# A minibinder at the strands and loops of serine acetyltransferase

We began with a helical minibinder of 63 residues, lying across a patch of strands and loops on serine acetyltransferase from Actinomycetota. All structures and effects on binding here were computed, not measured.

The target: MPTDRSDLKSLLAADRAANRDSGKGRLVTAAFRLTAAARDRGDGGSLGRVATLVYRLGIDWVLGIDLPPETRVGPGLAIFHGTGLVVHPTTVIGSDVMLRHGITLGAAGDGRTGDEGTGPRIGDRVTIGAGAIVLGPITVGDDAVIGAGAVVVDDVPDGAVVVGNPARVVRIRERLR

The starting design: MTVDELFLDEEFNAWLQENIDLGDLTDEDLDALNAFLDEFGGPFDEETRPRFDAFAAAQRARR

Computed backbone of the complex, before any changes:
């Protein structure tokens, strides 16, 4: 379904607020949303193809941020620095996720699983530290923190802080009473 | 600075990988680590590193 203009306005506003302190973040997320919307119109494809080319040249090639415009991303995406971000287009990212630089959200090829080429599902309000690598058709639970440089190849529980290579849960954040 | 922000610090995570055996932590080891991090609450930098090193040395000595 094409993106509704009211949905686009809401996405742009949420992303802008999430990137209040990051000018690059505001630019990248706005470009992402506008390119995704142009691709969704279904008006003959020329606008979507031109928008994608401009996006690829400016964001991907110049800024070094590979966030495919077809990636499903909830509102409030925050990007700090962002250089070296690589996201597999099948990745699903929830609302209010924060991404630092040098992050890989990728598919892991395993000829025996049947989910070859599927990127991870990232929940809501997840924070991913610089240089982290999240691979495979795994789920990162809501409110998780992926430590800087962590290599995550297994599901991450809600609220978990994971660190290291391979990543290990080192704490679970508890709700306040 | 919150403890969660510490896990986003690249130098702290490098220190963790080098000084704490993450692959062989018992529940007691994890409890001790988290108690230290909760009590300390500060940044990881040149001034604070000796506290972290002392914790790691003490943990190794108990094992």
């Amino acid at each position: 379904m094409p993106t509704d203009r009211s949905d686009l306005k809401s996405l742009l506003a949420a992303d802008r607020a999430a990137n209040r302190d990051s000018g690059k973040g505001r630019l990248v997320t706005a470009a992402f949303r506008l390119t995704a919307a142009a691709r969704d119109r279904g008006d003959g494809g020329s606008l979507g193809r031109v928008a994608t080319l401009v996006y690829r040249l400016g964001i991907d090639w110049v800024l070094g941020i590979d966030l495919p415009p077809e990636t499903r991303v909830g509102p409030g995406l925050a990007i700090f620095h962002g250089t070296g971000l690589v996201v597999h287009p099948t990745t699903v990212i929830g609302s209010d996720v924060m991404l630092r630089h040098g992050i890989t959200l990728g598919a892991a090829g395993d000829g025996r699983t049947g989910d070859e080429g599927t990127g991870p599902r990232i929940g809501d309000r997840v924070t991913i530290g610089a240089g982290a690598i999240v691979l495979g058709p795994i789920t990162v639970g809501d409110d998780a923190v992926i430590g800087a440089g962590a290599v995550v190849v297994d599901d991450v529980p809600d609220g978990a802080v994971v660190v290291g290579n391979p990543a290990r849960v080192v704490r679970i954040r508890e709700r306040l009473r | 600075m919150t403890v969660d922000e510490l896990f986003l610090d690249e130098e702290f995570n490098a220190w963790l990988q080098e000084n704490i055996d993450l692959g062989d932590l018992t529940d007691e080891d994890l409890d001790a680590l988290n108690a230290f991090l909760d009590e300390f609450g500060g940044p990881f930098d040149e001034e604070t590193r000796p506290r972290f090193d002392a914790f790691a040395a003490a943990q190794r000595a108990r094992r």

In the binder's first helix, Phe7 rested on the target's Val161, Val163, Val170 and Arg171, and its backbone hydrogen-bonded to that of Ala148. The binder's Leu16 and Leu22 also covered Val163. Its Asp4 and Asp38 formed salt bridges with the target's Arg173 and Arg171, respectively. As we go, any residue numbered above 63 belongs to the target, and the rest belong to the binder.

## Around the target's arginines

The first variant, p.Asp9Lys + p.Leu25Val, was expected to be a weaker binder than the start. Position 9 only grazed Ala148 with either charge. Val25 lacked the backbone hydrogen bond that Leu25 had made to Arg168, and the binder shifted: Leu22 lost its bond to Arg168, while Arg171 lost its packing with Phe7 and its hydrogen bond with Asn34. Either mutation could have caused the shift. The start remained the running best.

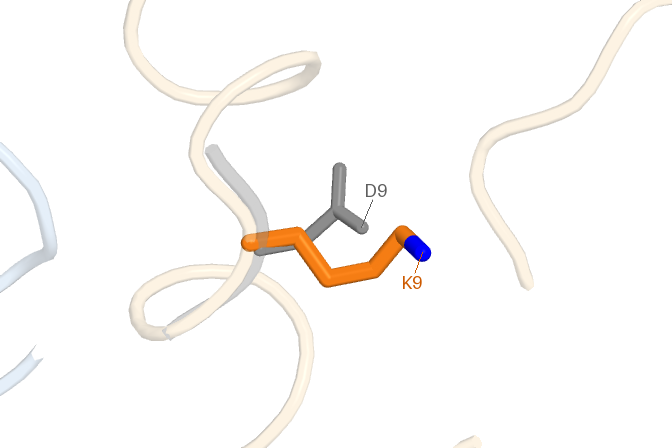
The site of p.Asp9Lys, with no target residue near enough to draw; close-ups show old side chains in gray, new ones in orange and target residues in blue. Each close-up shows one of several predicted models, with close polar atoms joined by dashes; the text follows the consensus of the predictions, so the two can differ.

Next, p.Asp4Glu + p.Asp29Glu was expected to be a stronger binder, and became the running best. Both mutations lengthened an acidic side chain by one carbon. Glu4 still lay against Arg173, though without the salt bridge, and position 29 had no lasting contact before or after. These contacts did not explain the gain.

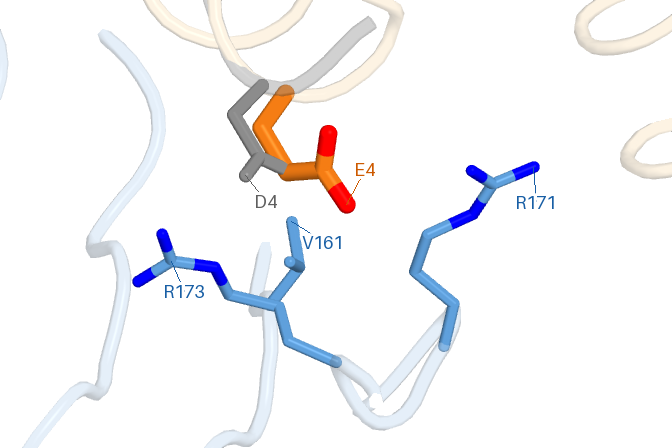
The p.Asp4Glu mutation beside the target's Val161, Arg171 and Arg173.

With p.Gly23Gln + p.Leu30Lys, the design was again expected to be a stronger binder, and both mutations were carried forward. Gly23 had made no lasting contact, whereas Gln23 lay against Pro166 and Arg168, hydrogen-bonding to the arginine and to the proline's backbone. Lys30 preserved leucine's packing on Val170 and added a hydrogen bond to the backbone of Val169; lysine can do both because a hydrocarbon stem carries its polar tip. Glu4 also picked up Val145. Together, these gains apparently outweighed the loss of the backbone bonds from Leu22 and Leu25 to Arg168.

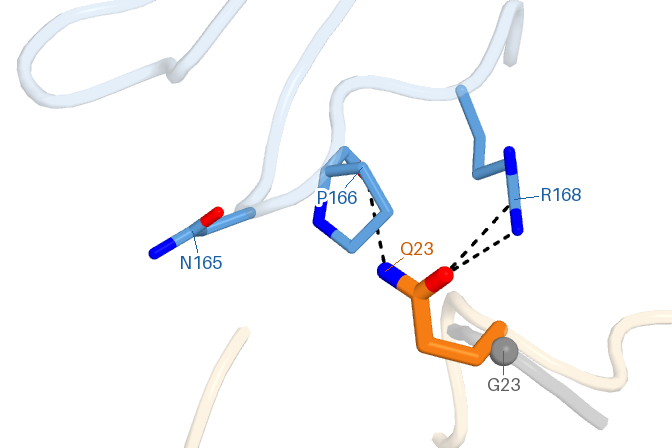
The p.Gly23Gln mutation with the target's Asn165, Pro166 and Arg168.

## The first helix and the valine patch

The variant p.Leu8Ala + p.Asp9Phe + p.Gln17Leu + p.Gln23Ala was expected to be a far weaker binder. It could not be placed reliably on the target, so we had only the old contacts to go on. Asp9 and Gln17 had been peripheral, but the alanines removed the side chains that had met Thr127 and bonded to Pro166 and Arg168, a plausible source of the loss.

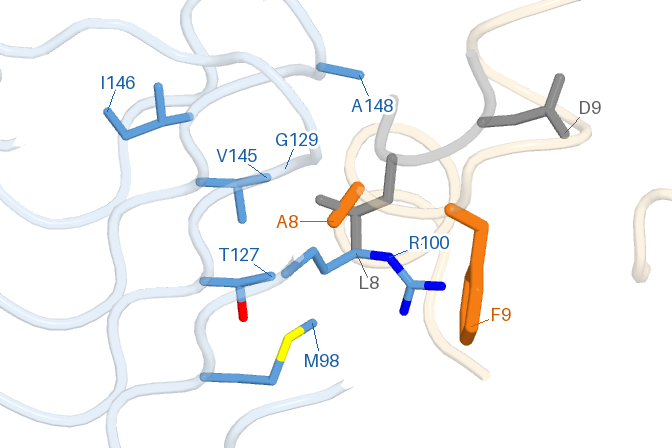
The p.Leu8Ala + p.Asp9Phe mutations near the target's Thr127, Val145 and Ala148.

A far weaker binder was also expected from p.Leu8Ser + p.Asp9Leu + p.Glu10Gly + p.Leu22Phe. No dependable arrangement emerged. In the running best, Leu8 had touched Thr127, Glu10 had touched Ala130, and Leu22 had touched Val163. Serine offers less nonpolar surface, glycine can loosen a helix, and phenylalanine needs more room, so several explanations stayed open.

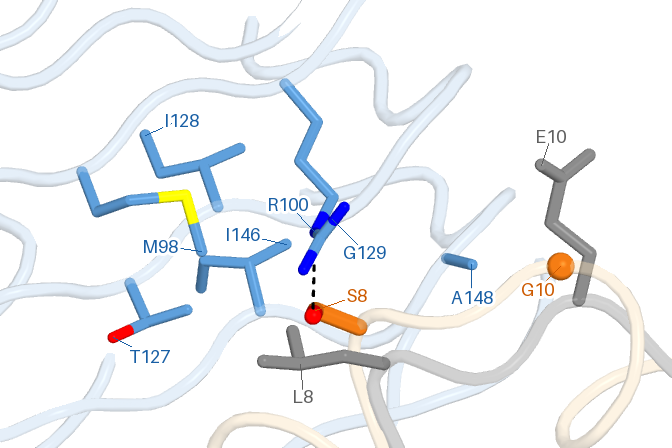
The p.Leu8Ser + p.Glu10Gly mutations near the target's Arg100, Thr127 and Ala148.

Then came p.Phe7Leu + p.Gln23Lys + p.Leu37Ile + p.Asp38Arg, expected to be a much weaker binder. Its placement was uncertain too. Leu37 had only brushed Arg171, but the other mutations took the aromatic ring off the valines and put positive charges where the partners of Arg168 and Arg171 had been. Poorer packing and repulsion may both have contributed.

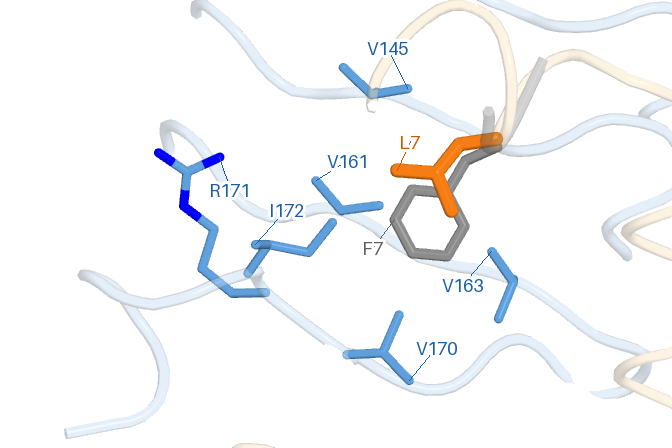
The p.Phe7Leu mutation among the target's Val161, Val163 and Val170.

The combination p.Phe7Tyr + p.Gln17Arg + p.Asp38Glu + p.Gln59Leu was expected to be a stronger binder, and took over as the running best. Tyr7 kept a ring on the valines and the backbone bond to Ala148, while Glu38 kept the salt bridge to Arg171. Position 17 went from skimming Gly164 and Asn165 to skimming Ala148 and Gly149, and position 59 made no lasting contact either way. Glu4 left Val145, and in this design had salt bridges to Arg171 and Arg173. The central chemistry was preserved, and no single mutation could be credited.

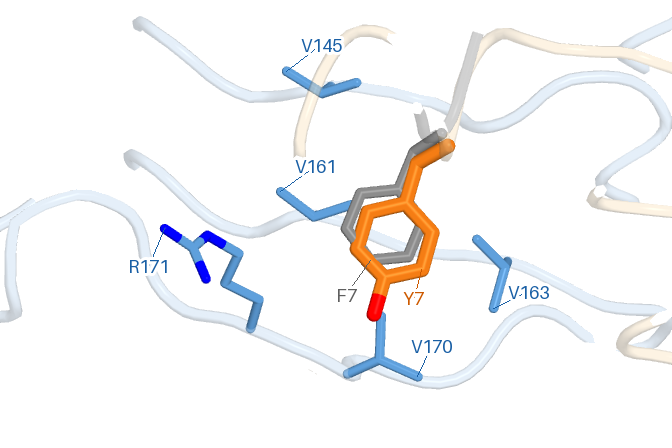
The p.Phe7Tyr mutation among the target's Val161, Val163, Val170 and Arg171.

## The target's loops

Made on that design, p.Asn13Ser + p.Gln23Glu was expected to be a weaker binder. Ser13 touched Ala148 as asparagine had, and Glu4 regained Val145. Glu23 stayed against Pro166 but lost glutamine's hydrogen bonds and its packing with Arg168. You might think an acid would suit a nearby arginine, yet charged glutamate cannot donate a hydrogen bond to a backbone carbonyl. That donation may have held glutamine in place.

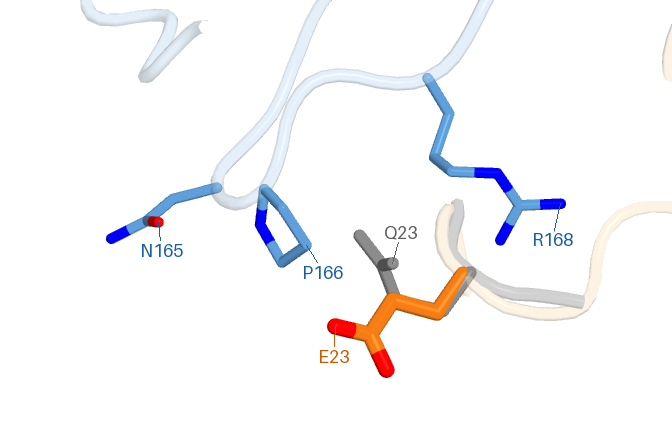
The p.Gln23Glu mutation with the target's Asn165, Pro166 and Arg168.

The pair p.Leu8Met + p.Lys30Leu was expected to be a far weaker binder. Met8 kept leucine's contacts with Thr127 and Val145 and also reached Arg100 and Gly129. Leu30 stayed on Val170 but could not supply lysine's bond to Val169. Elsewhere, Leu16 left Val163 and Gln23 let go of Arg168, which returned to the backbones of Leu22 and Leu25. Methionine's wider reach apparently did not make up for these changes.

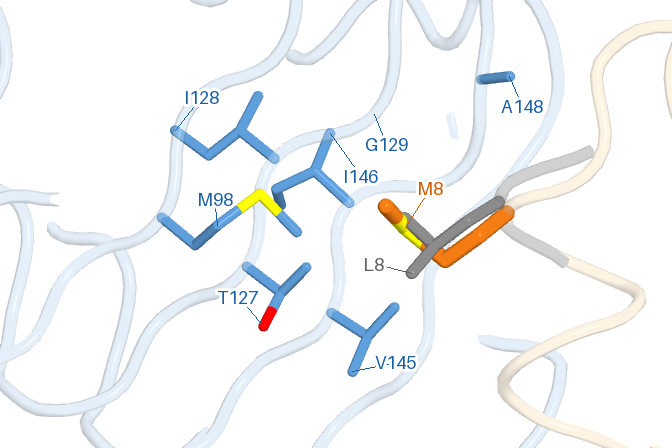
The p.Leu8Met mutation beside the target's Thr127, Gly129 and Val145.

For p.Asp9Leu + p.Glu10Ala, the expectation was again a much weaker binder. There was no trustworthy model of the complex. Asp9 had scarcely met the target, whereas Glu10 had hydrogen-bonded to His101 and rested on Ala130 and Ala148. Losing that glutamate was a plausible cause, although Asp9 might have helped shape the binder's own turn.

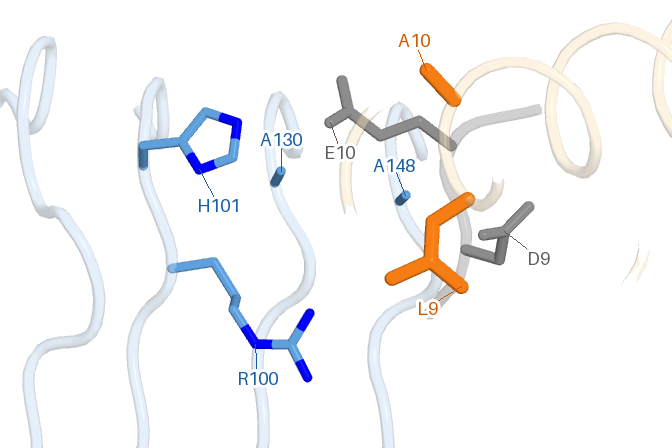
The p.Asp9Leu + p.Glu10Ala variant, overlaid on the earlier design's pose, with the target's His101, Ala130 and Ala148.

## The first helix and its acidic neighbours

We then had p.Glu10Gly + p.Arg17Glu + p.Asn34Gln + p.Glu38Arg, expected to be a far weaker binder. Gly10 lost His101 and Ala130. Gln34 still engaged Arg171 but lacked asparagine's hydrogen bond to the backbone of Val170, and Arg38 replaced a salt bridge with a like charge beside Arg171. Val3 also slipped off Arg171, and Leu8 off Val145. Glu17 gained packing on Gly164 and a bond to the backbone of Asn165, seemingly too little to compensate.

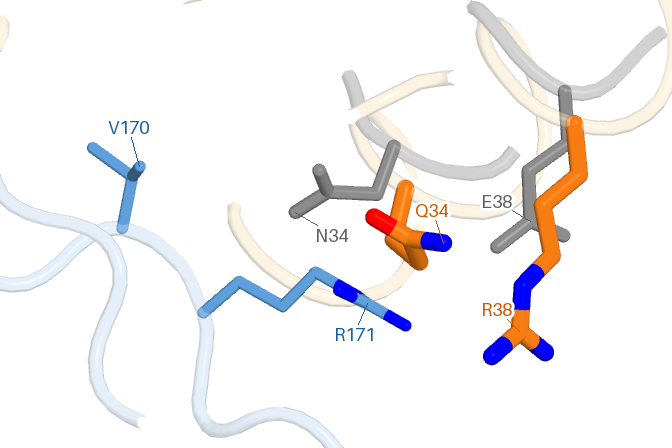
The p.Asn34Gln + p.Glu38Arg mutations beside the target's Val170 and Arg171.

Likewise, p.Tyr7Lys + p.Leu8Pro + p.Glu10Tyr + p.Leu22Met was expected to be a much weaker binder. It found no reliable seat on the target. Lysine brought a charge where a ring had covered the valines, and proline may have distorted the helix facing Thr127 and Val145. Glu10's bond to His101 and Leu22's fit on Val163 were at risk as well.

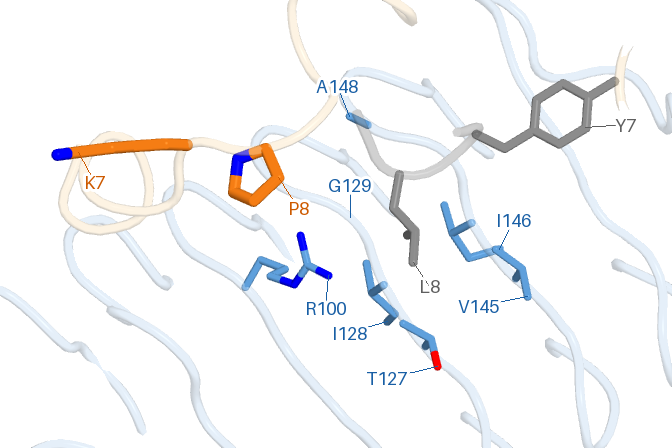
The p.Tyr7Lys + p.Leu8Pro mutations, overlaid on the earlier design's pose, near the target's Thr127, Val145 and Ala148.

From p.Glu4Arg + p.Tyr7His, a far weaker binder was expected. Its position could not be settled, but Glu4 had paired with Arg171 and Arg173, both of which would tend to repel arginine. Histidine, though aromatic, is smaller and more polar than phenylalanine or tyrosine, and probably suited the valines less well.

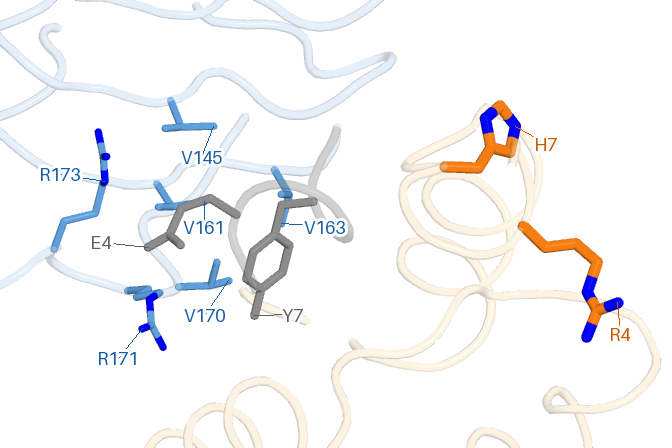
The p.Glu4Arg + p.Tyr7His variant, overlaid on the earlier design's pose, with the target's Val161, Val163, Arg171 and Arg173.

The variant p.Glu4Tyr + p.Asn13Gln + p.Leu16Thr + p.Glu38Lys was expected to be a much weaker binder too. Its contacts could not be read with confidence. It removed both acids serving Arg171, lengthened the side chain on Ala148 and shortened one covering Val163. The lost charge pairing was a likely contributor, though it was not tested alone.

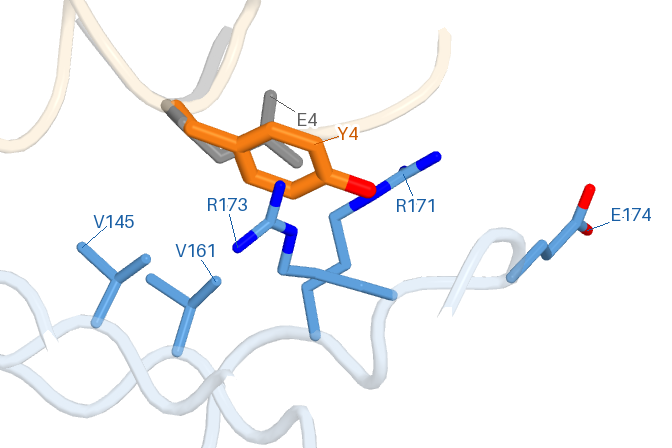
The p.Glu4Tyr mutation near the target's Val145, Arg171 and Arg173.

With p.Glu4Asp + p.Asn13Gln, the design was expected to be a far weaker binder. Asp4 retained the salt bridges to Arg171 and Arg173. Gln13 kept Ala148 and extended to Val163, while Leu16 lost that valine and Asn34 lost its hydrogen bond to Arg171. Perhaps the longer amide displaced Leu16, or the shorter acid pulled on the arginines. Even conservative mutations could carry a large predicted cost.

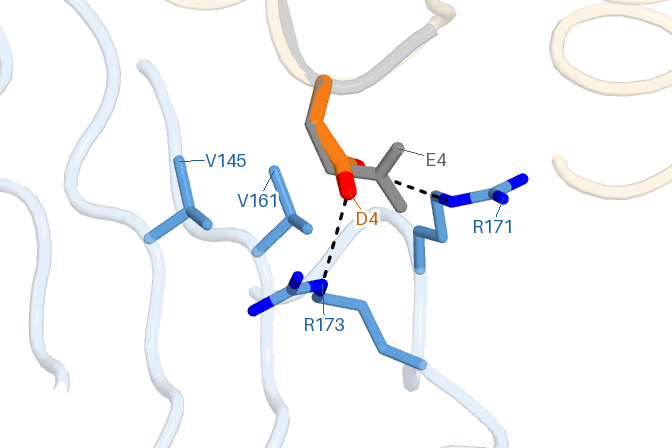
The p.Glu4Asp mutation beside the target's Val161, Arg171 and Arg173.

The pair p.Leu8Tyr + p.Asp9Val was expected to be a much weaker binder. It yielded no convincing placement. Tyrosine may have been too bulky for leucine's spot on Thr127 and Val145. Asp9 had only grazed Ala148, yet every variant replacing it fared worse, always alongside other mutations, so its role remained unresolved.

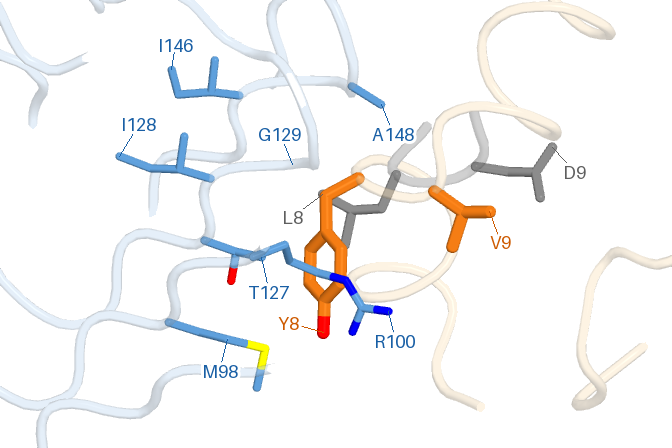
The p.Leu8Tyr + p.Asp9Val mutations near the target's Arg100, Thr127 and Ala148.

## The whole interface

The overall best design carried p.Asp4Glu + p.Phe7Tyr + p.Gln17Arg + p.Gly23Gln + p.Asp29Glu + p.Leu30Lys + p.Asp38Glu + p.Gln59Leu. It was expected to be a far stronger binder than the start, and its interface was predicted with confidence.

Its sequence: MTVEELYLDEEFNAWLRENIDLQDLTDEEKDALNAFLEEFGGPFDEETRPRFDAFAAALRARR

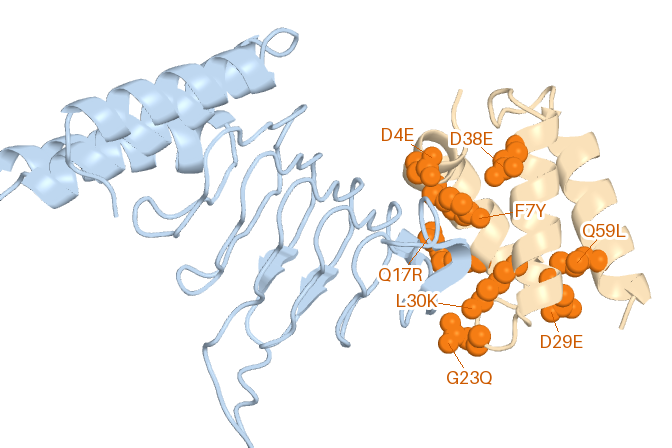
The final complex, with the target in pale blue, the binder in pale orange and side chains that differ from the start as orange spheres.

So what did this target want? The predictions favored tyrosine or phenylalanine at binder position 7, over the target's Val161, Val163 and Val170, with leucines at 16 and 22 on Val163 and at 8 on Thr127 and Val145. They favored acids at 4 and 38, glutamates in the best design, facing Arg171 and Arg173. Around that centre, they favored polar side chains that reached the target's backbone: Gln23 to Pro166, Lys30 to Val169 and Asn34 to Val170. Glu10 bonded to His101, and a compact Asn13 sat on Ala148.

The predictions disfavored variants that put positive charge opposite the arginines, shrank the side chain at 7, replaced Leu8, Asp9, Glu10 or Asn13, or gave up the amide at 23. Because mutations always came in groups, each of these preferences remained an inference.